# Shaping a Nanobody Against a Heavy-Metal-Associated Domain

The target is a heavy-metal-associated domain-containing protein from Bacteroidota.

Target sequence: MKKLLILLLIGLGSMTTNAQTDKSPLEGKITIEVDGLACPYCAYGLEKNLKEIDGVEGIEIVINEGTALLTIAKGKQISENTVREKIKEAGFTPGTIKKESDE

Starting nanobody, numbered sequentially along its chain: EVQLVESGGGLVQPGGSLRLSCTTSTSYIFFDTMGWYRQAPGKQRELVASITIDGNPKYADSMKGRFTISRDNARNTVFLEMNNLTTEDTAVYYCNAVNRNSGTTRLSYWGQGTQVTVSS

Predicted starting complex, target first:
């Protein structure tokens, strides 16, 4: 919690980004909540941006539920931050990301 | 604001029949494919049947001969006629409508589901 920030400051000899980085790589099938999906035309920008992510081989956008399902190519991983940024750049608000690796 | 509204579910005895319908809230969007999926408790959602805008149906192997899918393109409505129902057909049945399927991308809508219960 608060003490994690103090530990990051103790690393003074380093030019690292001491801010939290996305450490939860995504693989397989993931479901992302996307706020602001209202129509198919709106979804084209989202589709374009998600396709730009290296490793994404399939996309299902469920417009009336406001979700995107990404299928990530076997042996590939993508960062959660990349997915969130692509959604924001398309004009939407990303929500919860769920991995479908287990039930 | 497209809504998919399922109807026709309910309780039926084994050997009985039900007809599901799913009507979309719009006539301005054409769907390449409409279909029915089902999910029994503790199981994954599975395809039951789908039908293209040209009227070409596809059925899961276990549903062939008992179920018939059809669609009314003018009303963006899909129907599922279910005959010879067994307790194994008990599930929530979901309508699906696909606006675009390009092989790598699928733009779709899901209904909220209608319960089908087959019980003696």
């Amino acid at each position: 919690m608060k003490k994690l920030l103090i530990l990051l400051l103790i690393g003074l000899g380093s030019m690292t980004t001491n801010a939290q980085t996305d450490k939860s790589p995504l693989e397989g099938k993931i479901t992302i909540e996307v706020d602001g999906l209202a129509c198919p035309y709106c979804a084209y920008g989202l589709e374009k941006n998600l396709k730009e992510i290296d490793g994404v081989e399939g996309i299902e956008i469920v417009i009336n539920e406001g979700t995107a399902l990404l299928t990530i190519a076997k042996g590939k991983q993508i960062s959660e931050n990349t997915v969130r940024e692509k959604i924001k750049e398309a004009g939407f608000t990303p929500g919860t990301i769920k991995k479908e690796s287990d039930e | 604001e497209v809504q998919l509204v399922e109807s026709g579910g309910g309780l039926v005895q084994p050997g009985g029949s039900l007809r599901l319908s799913c009507t979309t809230s719009t006539s301005y969007i054409f769907f390449d494919t409409m279909g029915w999926y089902r999910q029994a408790p503790g199981k994954q959602r599975e395809l039951v049947a789908s039908i293209t805008i040209d009227g070409n149906p596809k059925y899961a192997d276990s549903m062939k001969g008992r179920f018939t899918i059809s669609r009314d393109n003018a009303r963006n409505t899909v129907f599922l006629e279910m005959n010879n129902l067994t307790t194994e057909d008990t599930a929530v049945y979901y309508c699906n409508a696909v606006n675009r399927n390009s092989g790598t991308t699928r733009l779709s809508y899901w209904g909220q589901g209608t319960q089908v219960t087959v019980s003696s």

All structures and binding effects here, however plausible, are computed rather than measured.

## CDR3 and the target's helix

What happens if the binder's CDR3 takes T to A at position 105 and L to F at position 107?

Prediction: The mutant scores above the starting design and becomes the reference. A105 gives up threonine's hydrogen bond to target E47 and its contact with I59, but still rests against E47. F107 keeps leucine's contacts with target A43, Y44 and I61 and also reaches P40, E47 and I63. The ring probably fills this largely hydrophobic patch between helix and strand more completely, though either substitution could contribute.

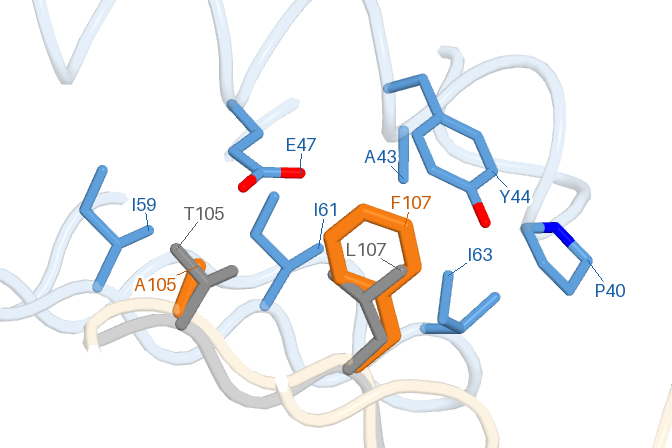
L to F at position 107 and T to A at position 105 near target P40, Y44, E47 and I61, with old side chains gray, new ones orange and target residues blue. Only one of the repeated predictions is pictured each time, with dashes for its possible hydrogen bonds; the text follows the consensus of the predictions, so the two can differ.

What about N to I at position 101, T to I at position 104 and Y to W at position 109?

Prediction: This mutant is predicted to bind better, and all three substitutions enter the reference. Where N101 has no steady partner, I101 lies against target Y44 and E47. I104 keeps the backbone hydrogen bond to target I59 and adds contact with E57, while W109 adds target P40 to I63 and N64. Nearby, binder S102 gains a hydrogen bond to target E47, as binder R100 loses its salt bridge there and binder N99 leaves target P40. Broader nonpolar contact may outweigh those losses.

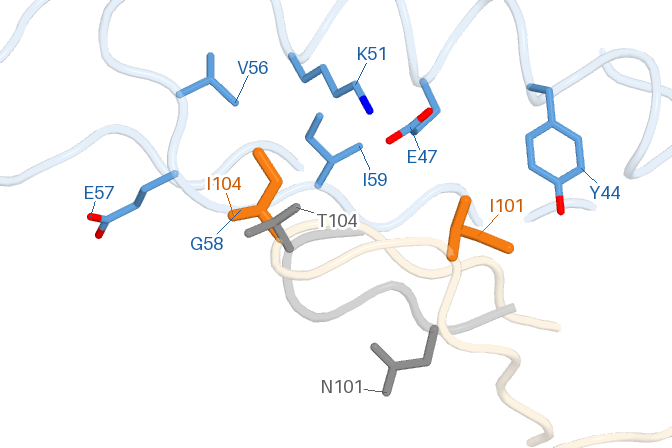
T to I at position 104 and N to I at position 101, with target Y44, E47, E57 and I59.

## The paired strands and their neighbors

How does the binder respond to F to W at position 107 and S to N at position 108?

Prediction: Computed affinity is far lower, so the reference stands. There, F107 sits between the target's helix and strand, and S108 hydrogen-bonds to target E60 while pairing its backbone with I61 and I63. The mutant cannot be placed reliably on the target, so crowding by the larger side chains is only a guess.

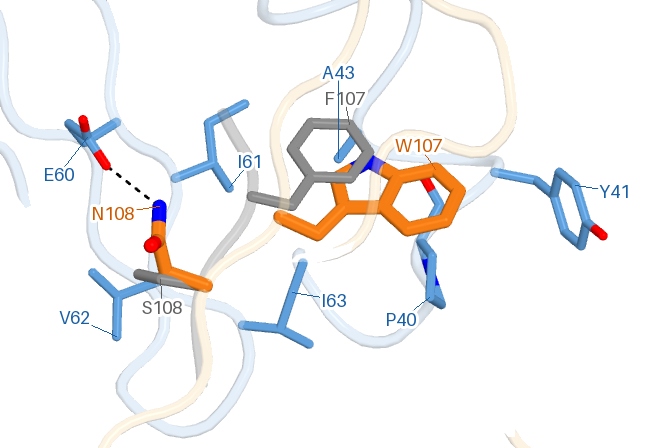
F to W at position 107 and S to N at position 108, with target P40, E60, I61 and I63.

And I to V at position 104, together with R to F at position 106?

Prediction: The pair is predicted to be neutral and is not kept. V104 makes the same contacts as isoleucine. F106 loses the salt bridge to target E60, yet still leans on that residue and keeps the backbone hydrogen bonds to target I59 and I61. This suggests that the salt bridge is dispensable.

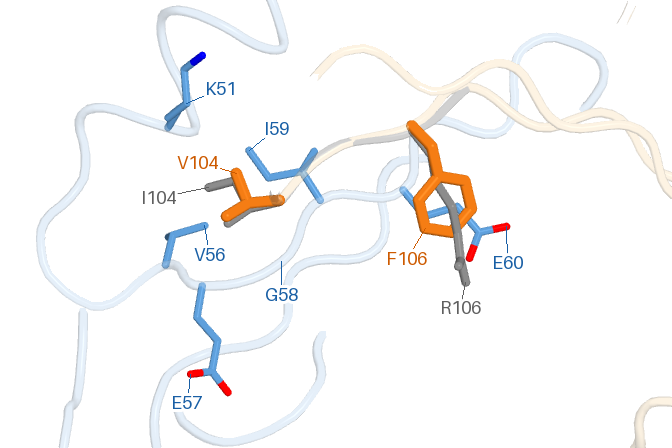
I to V at position 104 and R to F at position 106, with target E57, I59 and E60.

What follows from S to P at position 102 and R to N at position 106?

Prediction: The mutant scores far below the reference and is dropped. No trustworthy complex emerges, so its contacts are unknown. Proline lacks the hydroxyl that serine offers target E47 and restricts the loop's shape, while asparagine cannot match arginine's reach along target E60. Either might matter.

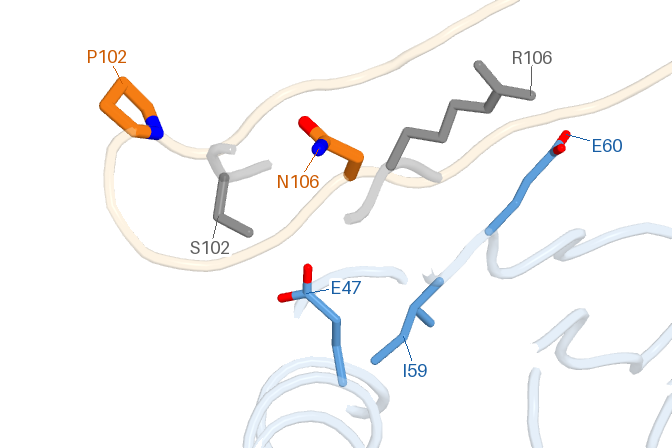
R to N at position 106 and S to P at position 102, with target E47, I59 and E60.

Where do S to R at position 102 and F to L at position 107 leave the design?

Prediction: It underperforms the reference in silico. R102 only grazes target E47 and K51, and serine's hydrogen bond is gone. L107 holds target P40, I61 and I63 but loses A43 and Y44. Both substitutions loosen contact with the helix, and new packing of binder I104 on target V56, G58 and I59 apparently does not compensate.

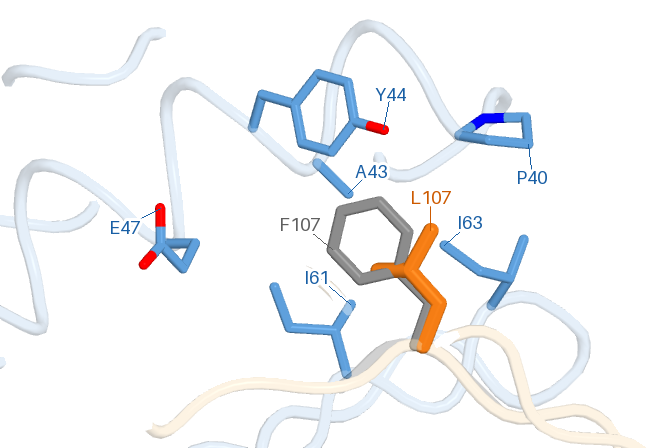
F to L at position 107, with target P40, A43, Y44, I61 and I63.

What should we expect from R to I at position 106 and W to V at position 109?

Prediction: Modelled affinity is lower, and the reference stays. I106 preserves the backbone pairing but lacks the salt bridge to target E60. V109 touches only target N64, leaving P40 and I63. Binder I29 picks up target P40, while binder W110 loses target E65. Since the F106 mutant tolerates losing the same salt bridge, the smaller side chain at 109 is the likelier cause.

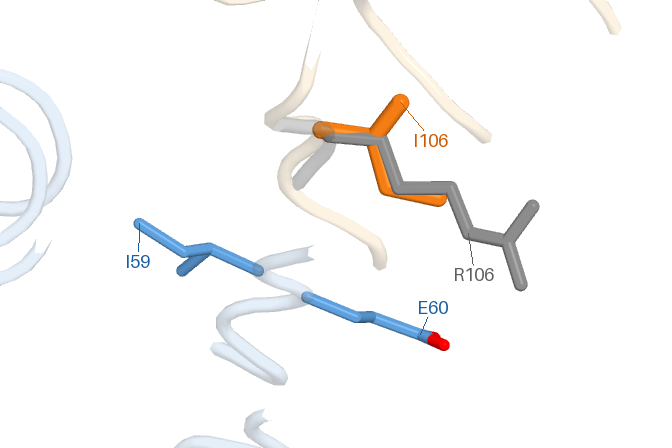
R to I at position 106, beside target I59 and E60.

How do R to L at position 106 and S to D at position 108 fare?

Prediction: They are predicted to be strongly deleterious and are discarded. In the reference, both side chains make polar contacts with target E60. The mutant has no dependable binding geometry, but removing a positive charge and adding a negative one beside that glutamate could plausibly cause repulsion.

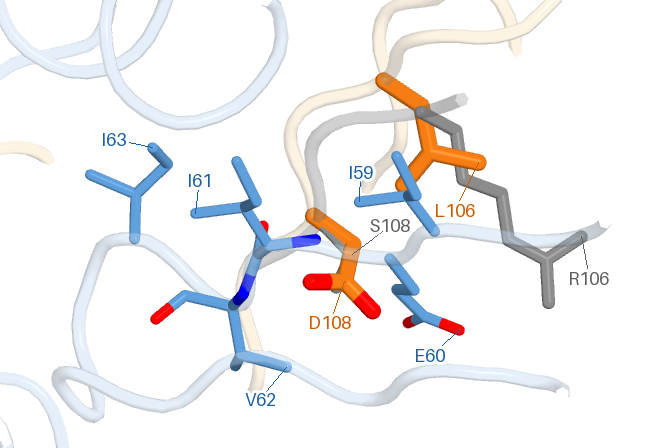
R to L at position 106 and S to D at position 108, laid onto the reference's pose beside target I59 through I63.

What of S to E at position 102, F to L at position 107 and S to R at position 108?

Prediction: The mutant is expected to bind far worse than the reference. E102 merely brushes the like-charged target E47, and L107 again loses target A43 and Y44. R108 keeps the backbone pairing, touches target V62 and forms a salt bridge with E60. An attractive new charge pair does not guarantee a better design.

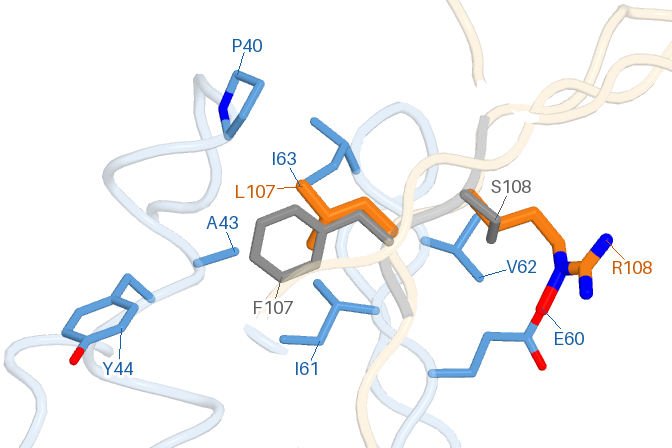
S to R at position 108 and F to L at position 107, with target A43, Y44, E60 and V62.

## The surfaces around target E47 and E60

What comes of S to N at position 102 and F to Y at position 107?

Prediction: This pair scores far below the reference. N102 makes only glancing contact with the target's helix and loses the hydrogen bond to E47. Y107 forms its own bond to target E47 but gives up Y44 and I63, and binder I101 loses its contact with that glutamate. The added hydroxyl may draw the ring out of its hydrophobic seat, though its effect is not isolated.

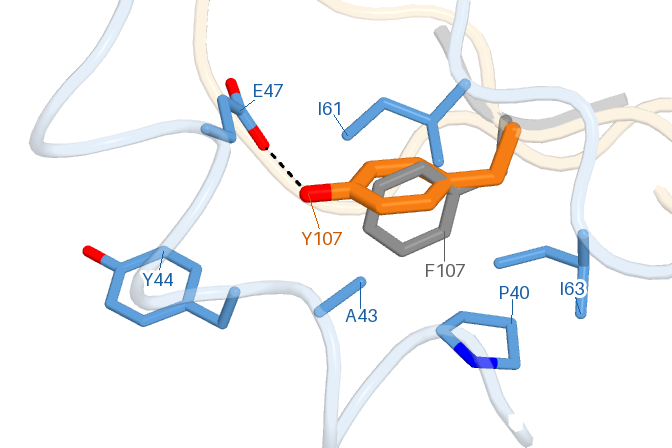
F to Y at position 107, with target Y44, E47, I61 and I63.

How does the interface take I to Y at position 101, A to V at position 105 and S to Y at position 108?

Prediction: Predicted affinity is much lower, and none is retained. In the reference, these positions meet target Y44, E47, I59 and E60. Every replacement is bulkier and might obstruct a close approach, but without a reliable model of the complex the cause stays open.

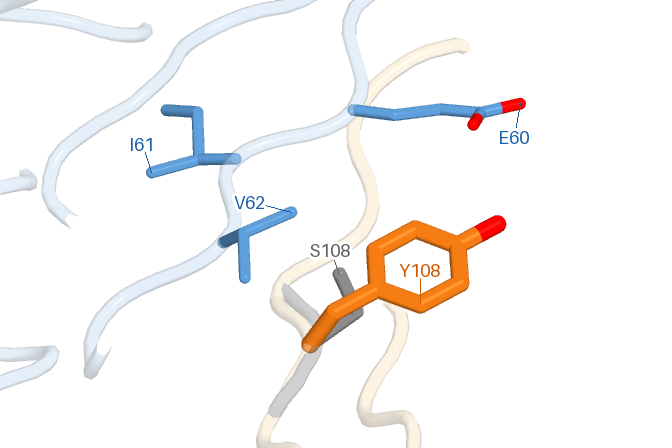
S to Y at position 108, with target E60, I61 and V62.

What is the effect of N to L at position 99 and R to K at position 106?

Prediction: The mutant outperforms the reference in silico and replaces it. Neither residue at binder position 99 has a steady target contact. K106 keeps the backbone bonds to target I59 and I61 and rests on E60, though without arginine's salt bridge. The contacts do not explain the gain, and neither substitution can claim it alone.

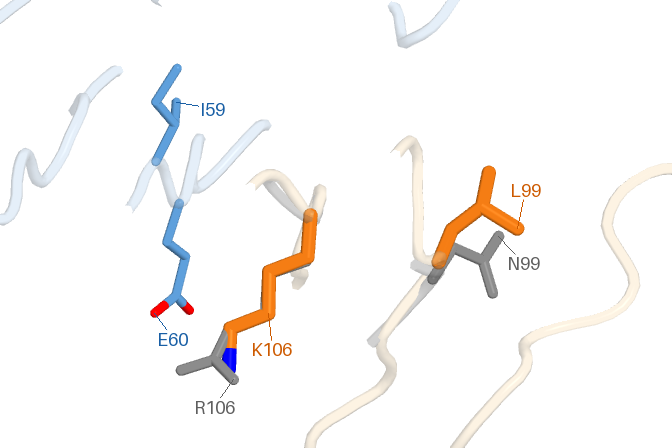
R to K at position 106 and N to L at position 99, with target I59 and E60.

## CDR1 and the length of CDR3

In CDR1, what do Y to E at position 28 and F to P at position 30 do?

Prediction: The mutant scores about level with the reference, which is retained. Neither position touches the target steadily before or after, which may be why such drastic chemical changes pass unnoticed.

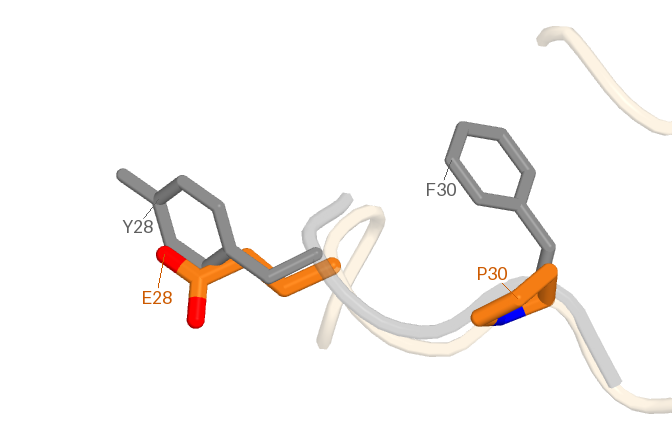
Y to E at position 28 and F to P at position 30, with no target residue close enough to draw.

What if we combine I to W at position 29, S to F at position 102 and K to D at position 106?

Prediction: The combination is predicted to bind far worse and is set aside. In the reference, I29 skims target P40, S102 bonds to target E47 and K106 lies on target E60. The mutant's placement is too uncertain to read, but the lost hydroxyl and an acid facing target E60 are reasonable suspects.

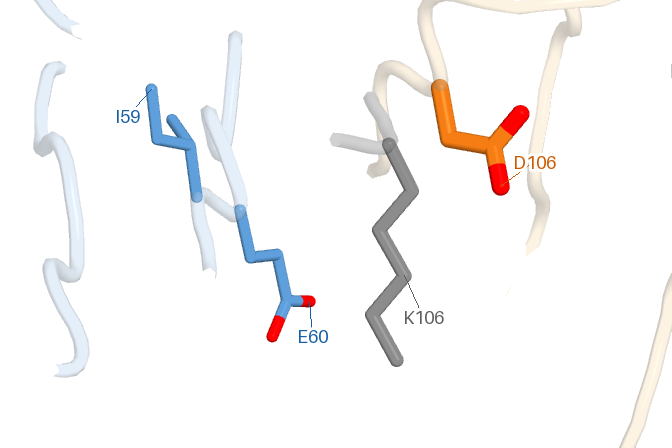
K to D at position 106, beside target I59 and E60.

How about S to T at position 102, I to F at position 104 and S to V at position 108?

Prediction: The mutant greatly underperforms the reference in silico. T102 keeps the hydrogen bond to target E47. F104 spreads over target K51, E57, G58 and I59 but loses its backbone bond to I59. V108 keeps its backbone pairing and touches target V62, but cannot offer E60 a hydroxyl. Binder I101 and W110 also lose contact with target E47 and E65, respectively. These losses may outweigh the gains, which include a salt bridge from binder K106 to target E60.

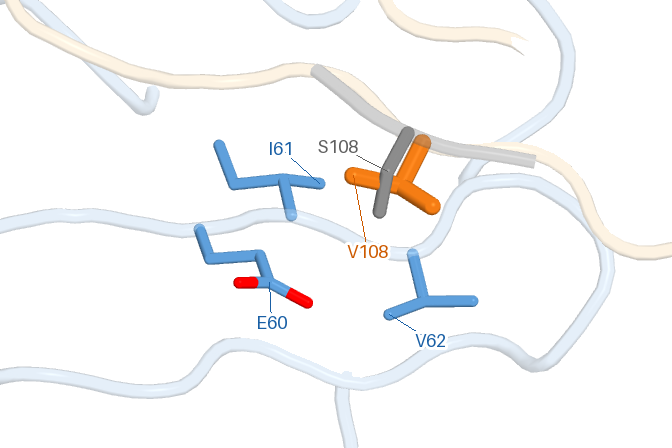
S to V at position 108, with target E60, I61 and V62.

What changes with V to I at position 98 and R to L at position 100?

Prediction: Computed affinity is about the same, and the reference holds. Neither position engages the target steadily in either design. Binder K106 gains a salt bridge to target E60 with no evident benefit, again suggesting that this interaction counts for little.

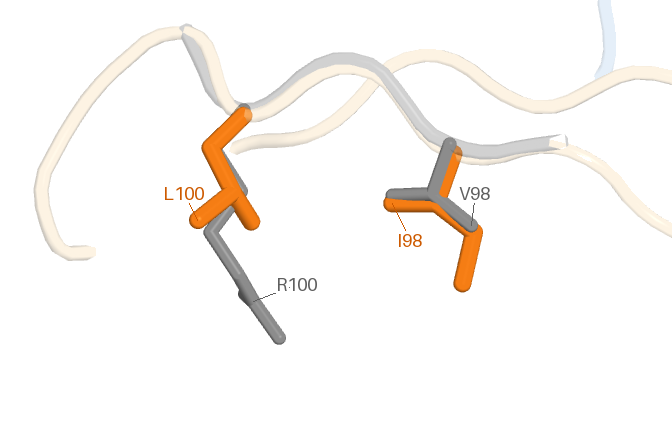
V to I at position 98 and R to L at position 100, with no target residue near enough to show.

## The whole interface

The best design is the reference that carries L99 and K106, along with the earlier I101, I104, A105, F107 and W109. It is predicted to bind far better than the starting nanobody, and its interface is modelled with confidence.

Final sequence: EVQLVESGGGLVQPGGSLRLSCTTSTSYIFFDTMGWYRQAPGKQRELVASITIDGNPKYADSMKGRFTISRDNARNTVFLEMNNLTTEDTAVYYCNAVLRISGIAKFSWWGQGTQVTVSS

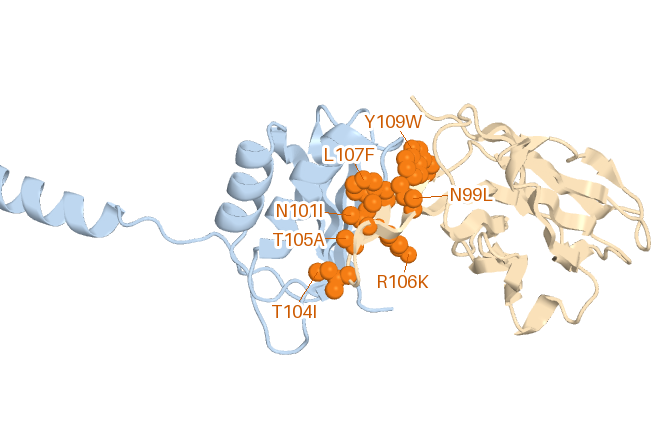
The final complex, with the target pale blue, the binder pale orange and side chains that differ from the start as orange spheres.

So what does this target want? The predictions favor a CDR3 that lies along the target's strand, with binder positions 104, 106 and 108 making backbone hydrogen bonds to target I59, I61 and I63, and framework W110 adding one to target N64.

Around that pairing, they favor fitted nonpolar side chains: phenylalanine at 107 between helix and strand, a large aromatic at 109 over target P40 and I63, isoleucine at 101 against target Y44, isoleucine or valine at 104, and a small alanine at 105. Serines at 102 and 108 supply compact hydrogen bond donors for target E47 and E60. Every mutant replacing either scores lower, although always with other substitutions present. Position 106 carries lysine in the best design, but a salt bridge there appears optional.

The predictions disfavor combinations that put acids opposite those target glutamates, enlarge either serine, shrink W109, or replace F107 with leucine, tyrosine or tryptophan. Since no substitution is tested alone, these preferences remain inferences from the pattern across mutants.